The target is a dinitrogenase iron-molybdenum cofactor biosynthesis domain-containing protein from Archaea.

Target sequence: MKVAVATDDKINISHHFGRTLGFRVFDIDSKKILNEEYRQNIGKSNGQCGSCDHSSMINNIKDCDLVICYGMGMGIYNDLVRNNIRAVITEEVTVDGAINKLIEADLINRLDKLH

Starting nanobody, numbered sequentially along the chain: QVQLQESGGGLVQPGSSLRLSCAASGFTFEVFDMHWVRQAPGKGPEWVSIITFLGGRTNYATSVKGRFSISRDNPSKTLYLQMNSLRPEDSAVYYCARTLGDIESEEEALDAIDYRGQGTQVTVSS

Here is the predicted structure of the unmutated complex.
Amino acid sequence: MKVAVATDDKINISHHFGRTLGFRVFDIDSKKILNEEYRQNIGKSNGQCGSCDHSSMINNIKDCDLVICYGMGMGIYNDLVRNNIRAVITEEVTVDGAINKLIEADLINRLDKLH
Amino acid sequence: QVQLQESGGGLVQPGSSLRLSCAASGFTFEVFDMHWVRQAPGKGPEWVSIITFLGGRTNYATSVKGRFSISRDNPSKTLYLQMNSLRPEDSAVYYCARTLGDIESEEEALDAIDYRGQGTQVTVSS
């Protein structure tokens, strides 16, 4: 499976999907990370986004099966589902921490935190 | 092409056990919640069980709780239903099904299914 994690600094998970500067993308098979890369969101290299286009961000991860973020709105969540992307809202702090918990089947989805 | 193929049904006596299997292909099985749904002749579909993708949490319809056990093997992309202490009222076509979005109720589970298999017949009679 291919997993995207929203991040601004490549270390910590972004608090807001709609404002994330990019994604770390992992290719995972049978509890092994086969490949990883960073994908920058267009127009967000300076950490600014006043009214970001959800479709361009979703298009940047359209090949992913799963996306992990600290928070997102219901509209973004529904758009991800329409694009066959499973969304996980996590309380994990770091990208690597969330990926390790995903591999061990210990990652908790906090859908009650949708806004 | 999404494919779900059920097997393991048959004709058995009351009190018997059966194990159903569902082979999945053409999609990333691991990120879907998986379900068993059954349909008896002349009745609407009835949700039976769920196993979630994260943590492998399970739940069951009240009519089967304590008798049926759902499981999944993500490496082999296979869903299972162990059915124990079978009763005549368990007779139905059993379907495996998938959902991607999270579900709040059994009724929403049936509406949220986007693919199901062709089914396997289970008949419990003396």
């Amino acid at each position: 499976m291919k997993v995207a994690v929203a991040t601004d600094d490549k270390i910590n998970i972004s608090h807001h999907f709609g404002r994330t500067l990019g994604f770390r993308v992992f290719d995972i098979d049978s509890k092994k990370i086969l490949n990883e890369e960073y994908r920058q969101n267009i127009g967000k290299s300076n950490g600014q986004c006043g009214s970001c286009d959800h479709s361009s961000m979703i298009n940047n991860i359209k090949d992913c099966d799963l996306v992990i973020c600290y928070g997102m709105g219901m509209g973004i969540y529904n758009d991800l589902v329409r694009n066959n992307i499973r969304a996980v809202i996590t309380e994990e702090v770091t990208v690597d921490g969330a990926i390790n918990k995903l591999i061990e089947a210990d990652l908790i989805n906090r859908l009650d935190k949708l806004h | 092409q999404v494919q779900l193929q059920e097997s393991g049904g048959g004709l058995v006596q009351p009190g018997s056990s059966l194990r159903l299997s569902c082979a999945a292909s053409g999609f990333t099985f691991e990120v879907f919640d998986m379900h068993w749904v059954r349909q008896a002749p002349g009745k609407g579909p009835e949700w039976v069980s769920i196993i979630t993708f994260l943590g492998g949490r399970t739940n069951y319809a009240t009519s089967v709780k304590g008798r049926f056990s759902i499981s999944r093997d993500n490496p082999s992309k296979t869903l299972y239903l162990q059915m124990n202490s079978l009763r005549p009222e368990d007779s139905a076509v059993y379907y495996c099904a998938r959902t991607l979005g999270d579900i709040e109720s059994e009724e929403e589970a049936l509406d949220a299914i986007d693919y199901r298999g062709q089914g396997t017949q289970v008949t419990v009679s003396s």

All structures and effects on binding below are computed predictions, plausible but not measured.

Trial 1 makes the substitution D33→M in the binder's CDR1, replacing an acid with a flexible hydrophobic side chain. The starting design, which serves as the parent, has no reliable placement on the target, so D33 has no assignable contacts. The binder carrying D33→M is predicted to underperform the parent. Its placement is also uncertain, leaving no structural explanation.

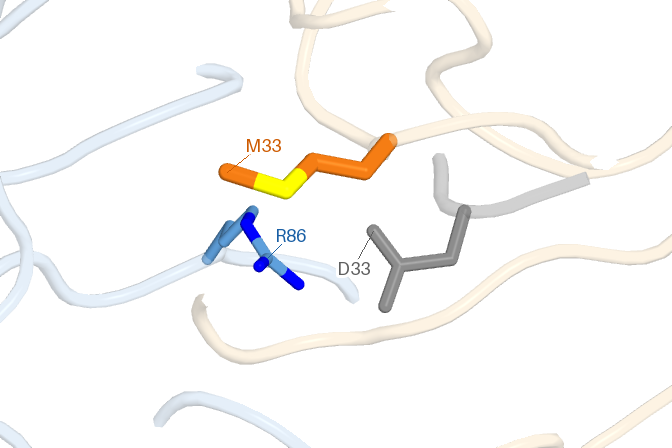
D33→M near target R86, with the old side chain in gray, the new one in orange and target residues in blue. Throughout, dashed lines are the polar contacts of just the one model drawn; a bond that most other predictions lack is treated as absent in the text.

Trial 2, F32→Y/F53→I, adds a hydroxyl in CDR1 and trades a ring for a branched side chain in CDR2. Neither phenylalanine has known contacts. The modelled interface is worse than the parent's. The binder still finds no definite position, and the effects of the two substitutions cannot be separated.

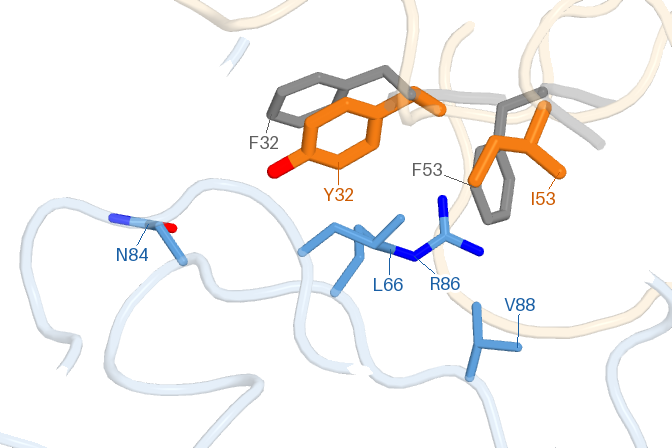
F32→Y/F53→I with target L66, N84, R86 and V88.

Trial 3, G55→R, puts a long, positively charged side chain in CDR2, where glycine has no assignable contacts. This variant is expected to bind far more tightly and becomes the parent. It adopts a well-defined pose, with R55 resting against target I108. The arginine's hydrocarbon stem may supply packing, or losing glycine may stiffen the loop.

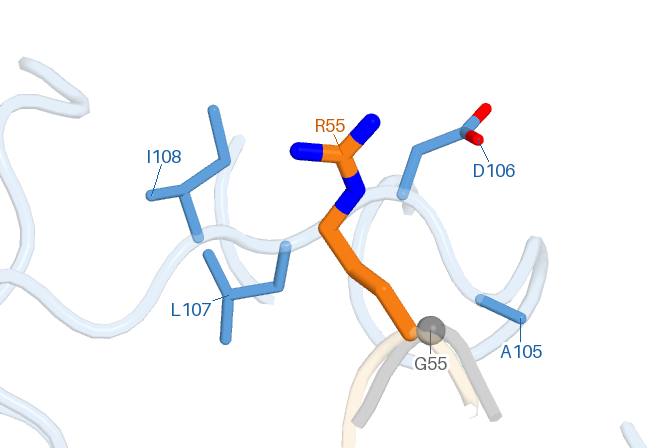
G55→R beside target A105, D106, L107 and I108.

Trial 4, D33→A, removes the carboxylate that forms a salt bridge with target R86. Swapped into the parent, it greatly impairs predicted binding. The pose is no longer dependable, probably because alanine offers the arginine no opposite charge.

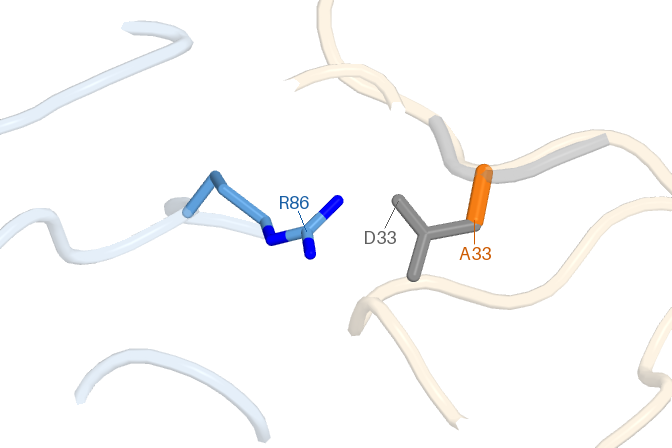
D33→A, superimposed on the parent's pose, with target R86.

Trial 5, L54→H, changes a CDR2 leucine that lies against target V88 and N109. The binder carrying it is predicted to fall far short of the parent. No clear pose emerges. A flat, polar imidazole may be a poor replacement for leucine beside the nonpolar valine.

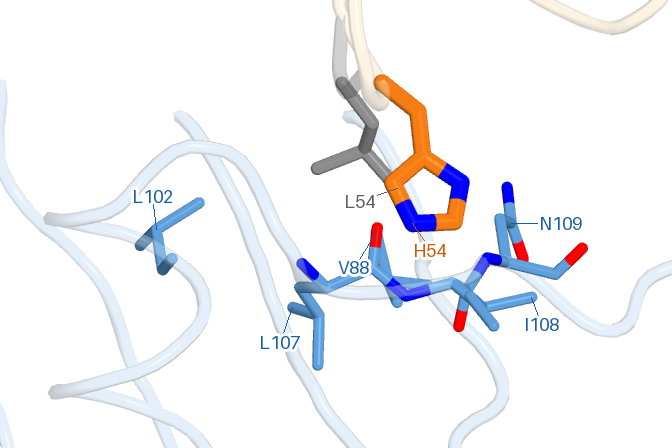
L54→H, superimposed on the parent's pose, with target V88, L102, L107, I108 and N109.

Trial 6, T28→N, alters a CDR1 threonine that touches target M1 and D65 and hydrogen-bonds to the latter. The computed interface is worse than the parent's. N28 keeps both the contact and the hydrogen bond with target D65 but no longer touches M1. That lost packing may explain the decline, since asparagine lacks threonine's methyl group.

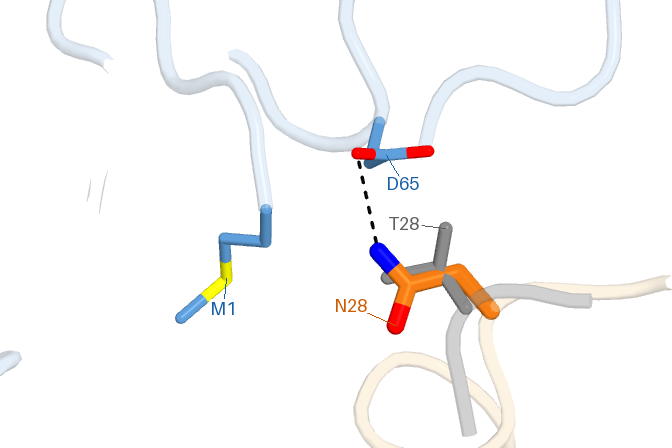
T28→N with target M1 and D65.

Trial 7, T99→E, introduces an acid in CDR3, where threonine only grazes target R86. This variant is expected to bind far more loosely. It cannot be placed with confidence, and so faint an original contact does not explain the loss. A nearby arginine is evidently no guarantee that an added acid will help.

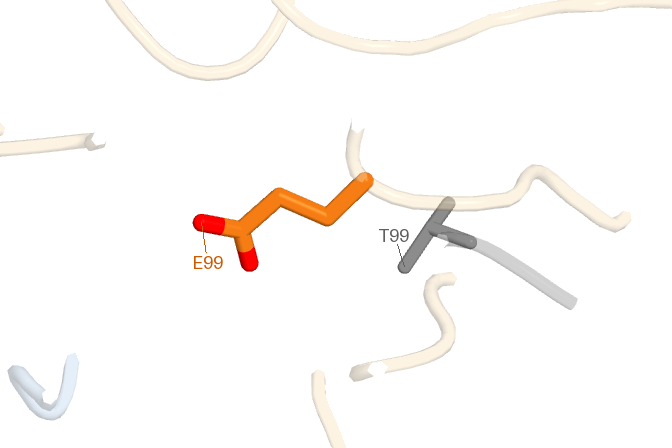
T99→E, with no target residue close enough to be drawn.

Trial 8, V31→Y, enlarges a CDR1 residue that sits against target D65 and makes a backbone hydrogen bond to target R86. Introduced into the parent, the substitution severely weakens modelled binding. The pose becomes uncertain. Tyrosine has the same backbone groups as valine, so its bulk may be what prevents the close approach this hydrogen bond needs.

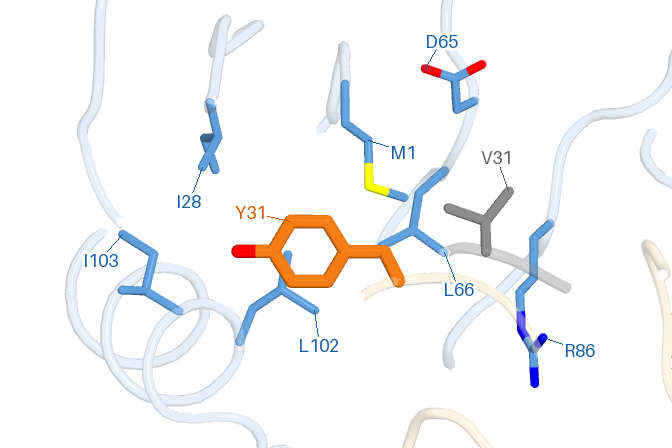
V31→Y amid target residues including M1, D65, L66 and R86.

Trial 9, L100→D, replaces a CDR3 leucine that contacts target V81, N84, I85 and R86, with a backbone hydrogen bond to R86. The resulting binder is predicted to underperform the parent by a wide margin. It has no settled pose. Aspartate probably gives up the leucine's packing while bringing a charge to a partly nonpolar surface, where shedding water is costly.

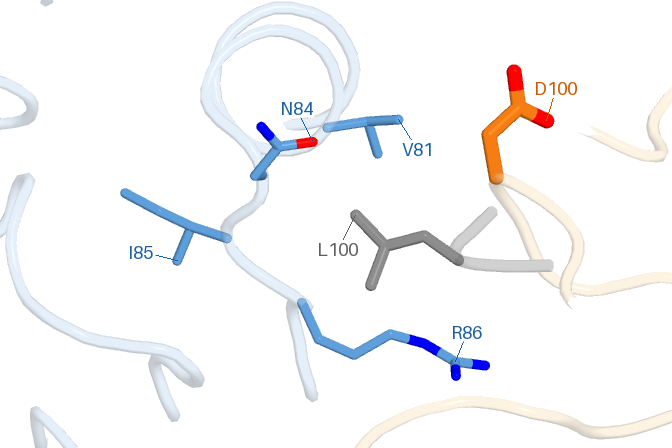
L100→D, superimposed on the parent's pose, with target V81, N84, I85 and R86.

Trial 10, F53→W/L54→H, changes two CDR2 neighbors. In the parent, F53 lies against target L66, R86 and V88, and L54 against target V88 and N109. The predicted interface is worse than the parent's. W53 retains the phenylalanine's partners and adds target L102, while H54 moves to target A105 and L107, hydrogen-bonding to the L107 backbone. Since L54→H alone loses the pose, tryptophan appears to compensate in part, perhaps through its broader ring. New contacts, however, need not add up to a better interface.

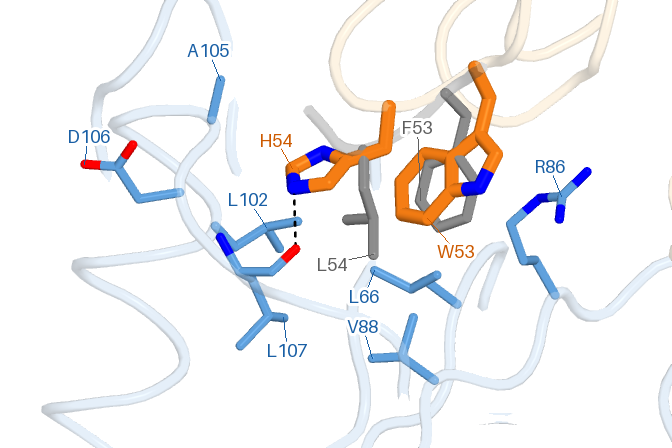
F53→W/L54→H with target residues including L66, R86, V88, L102, A105 and L107.

Trial 11, L54→F, exchanges the leucine touching target V88 and N109 for a nonpolar aromatic residue. This variant is expected to bind much more weakly. Its position on the target is unresolved. With both histidine and phenylalanine disfavored, the difficulty may lie in fitting a rigid ring here, beyond any effect of polarity.

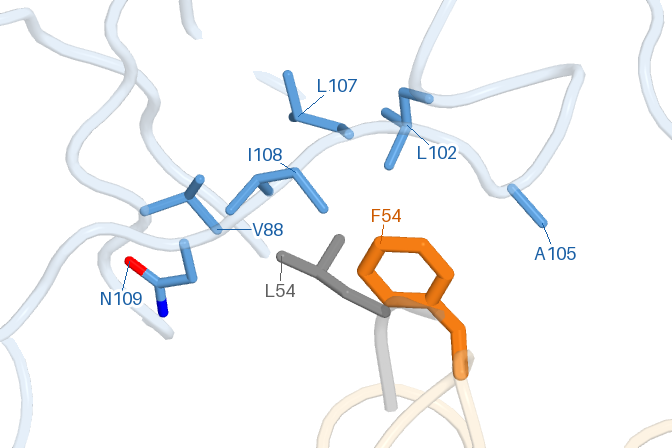
L54→F with target residues including V88, L102, L107 and N109.

Trial 12, T28→K/R55→F, replaces the threonine that meets target M1 and D65 and the arginine that leans on target I108. Swapped into the parent, the pair greatly boosts predicted binding, and this variant becomes the parent. K28 forms a salt bridge with target D65, and F55 settles against target L102 and A105, a nonpolar patch that should suit a phenyl ring.

The pose also shifts. Binder V31 gains contact with target N84, binder F53 trades target V88 for M1, and binder R57 hydrogen-bonds to the backbone of target A105. Binder L54 leaves target V88 and N109. This trial alone cannot divide the credit between the substitutions.

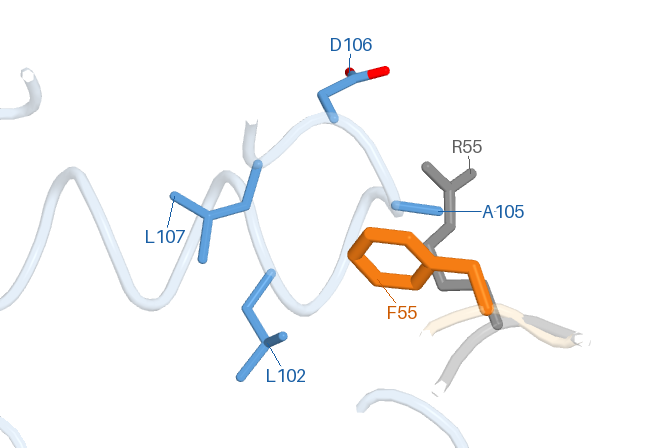
R55→F with target L102, A105, D106 and L107, the earlier binder superimposed on the new pose.

Trial 13, F53→L/F55→L, removes two rings, the first touching target M1, L66 and R86 and the second target L102 and A105. The binder carrying both leucines is predicted to perform far below the parent. It lacks a trustworthy pose. Leucine preserves hydrophobicity, so ring size or shape probably matters at one or both positions.

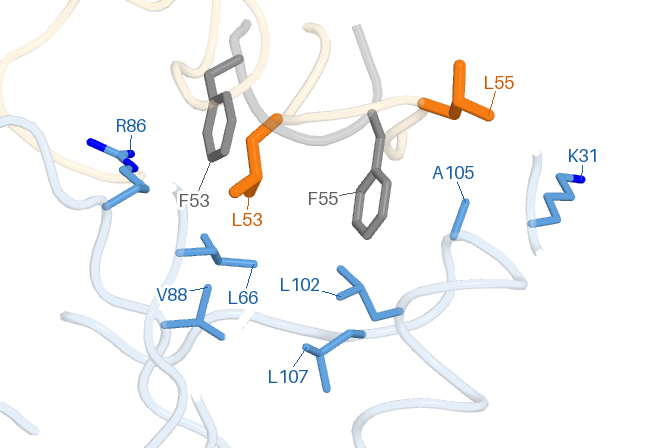
F53→L/F55→L with target residues including L66, R86, V88, L102 and A105.

Trial 14, D33→T, puts a neutral polar residue in place of the acid paired with target R86. The modelled interface is far worse than the parent's. As with alanine, no reliable pose remains, suggesting that a hydroxyl cannot stand in for the negative charge.

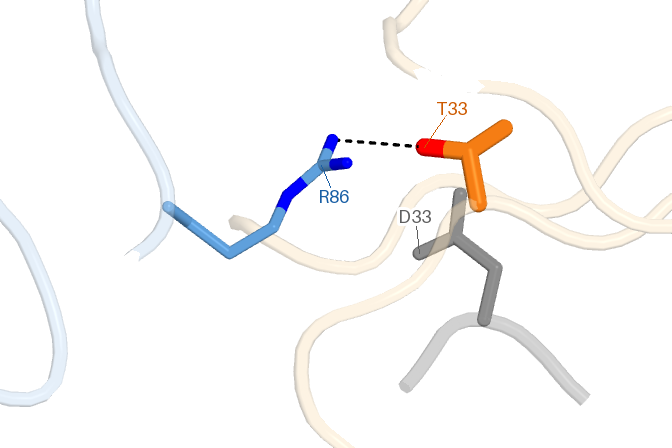
D33→T with target R86.

Trial 15, F55→R, restores arginine where phenylalanine covers target L102 and A105, while keeping binder K28. This variant is expected to bind far more loosely. Its pose is undefined, which points to the ring's packing as important to the parent. The variant also differs from the trial 3 design only by T28→K, so the lysine appears unable to deliver the gain of trial 12 alone. Whether it helps alongside F55 is not established.

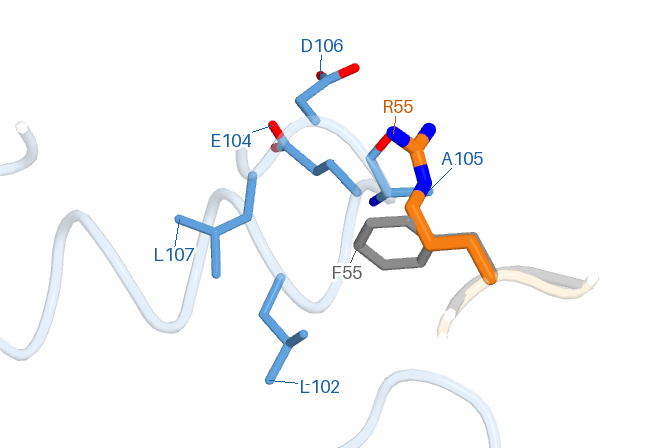
F55→R, superimposed on the parent's pose, with target L102, E104, A105, D106 and L107.

Trial 16, D33→Y/F55→L, changes both the salt-bridge partner of target R86 and the ring on target L102 and A105. Introduced into the parent, the pair sharply impairs computed binding. The binder has no clear placement. Loss of the acid would fit trials 4 and 14, but reduced packing at position 55 may also contribute.

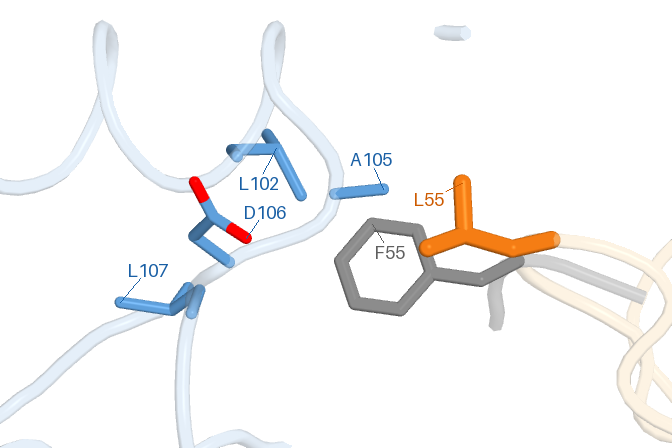
The F55→L substitution, superimposed on the parent's pose, with target L102, A105, D106 and L107.

The best design overall comes from trial 12. It differs from the start by T28→K/G55→F, has a confidently modelled interface and is predicted to bind far better.

Final sequence: QVQLQESGGGLVQPGSSLRLSCAASGFKFEVFDMHWVRQAPGKGPEWVSIITFLFGRTNYATSVKGRFSISRDNPSKTLYLQMNSLRPEDSAVYYCARTLGDIESEEEALDAIDYRGQGTQVTVSS

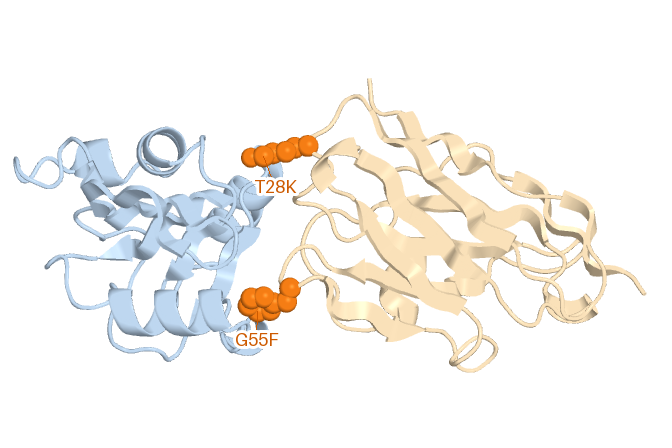
The whole final complex, with the target in pale blue, the binder in pale orange and side chains that differ from the start as orange spheres.

Against this target, the predictions favor a binder that surrounds target R86. Binder D33 and D102 form salt bridges with it, V31 makes a backbone hydrogen bond, and F53 packs against it and against target M1 and L66. An acid at position 33 is especially well supported. Binder D102 also hydrogen-bonds to target Y77 and touches target L111, although no substitution tests its role.

Around this center, the predictions favor nonpolar binder side chains of suitable shape: phenylalanine at 53, phenylalanine at 55 against target L102 and A105, compact valine at 31, and leucine at 100 against target V81. Binder K28, paired with target D65, and binder R57, bonded to the target A105 backbone, add polar contacts whose separate value is unknown. The predictions disfavor removing the acid at 33, placing tyrosine at 31, adding acids at 99 or 100, returning to arginine at 55, or replacing both CDR2 phenylalanines with leucine. Asparagine at 28 and rings at 54 are also disfavored, though these, like the substitutions at 31, 99 and 100, are tested only before the pose shifts.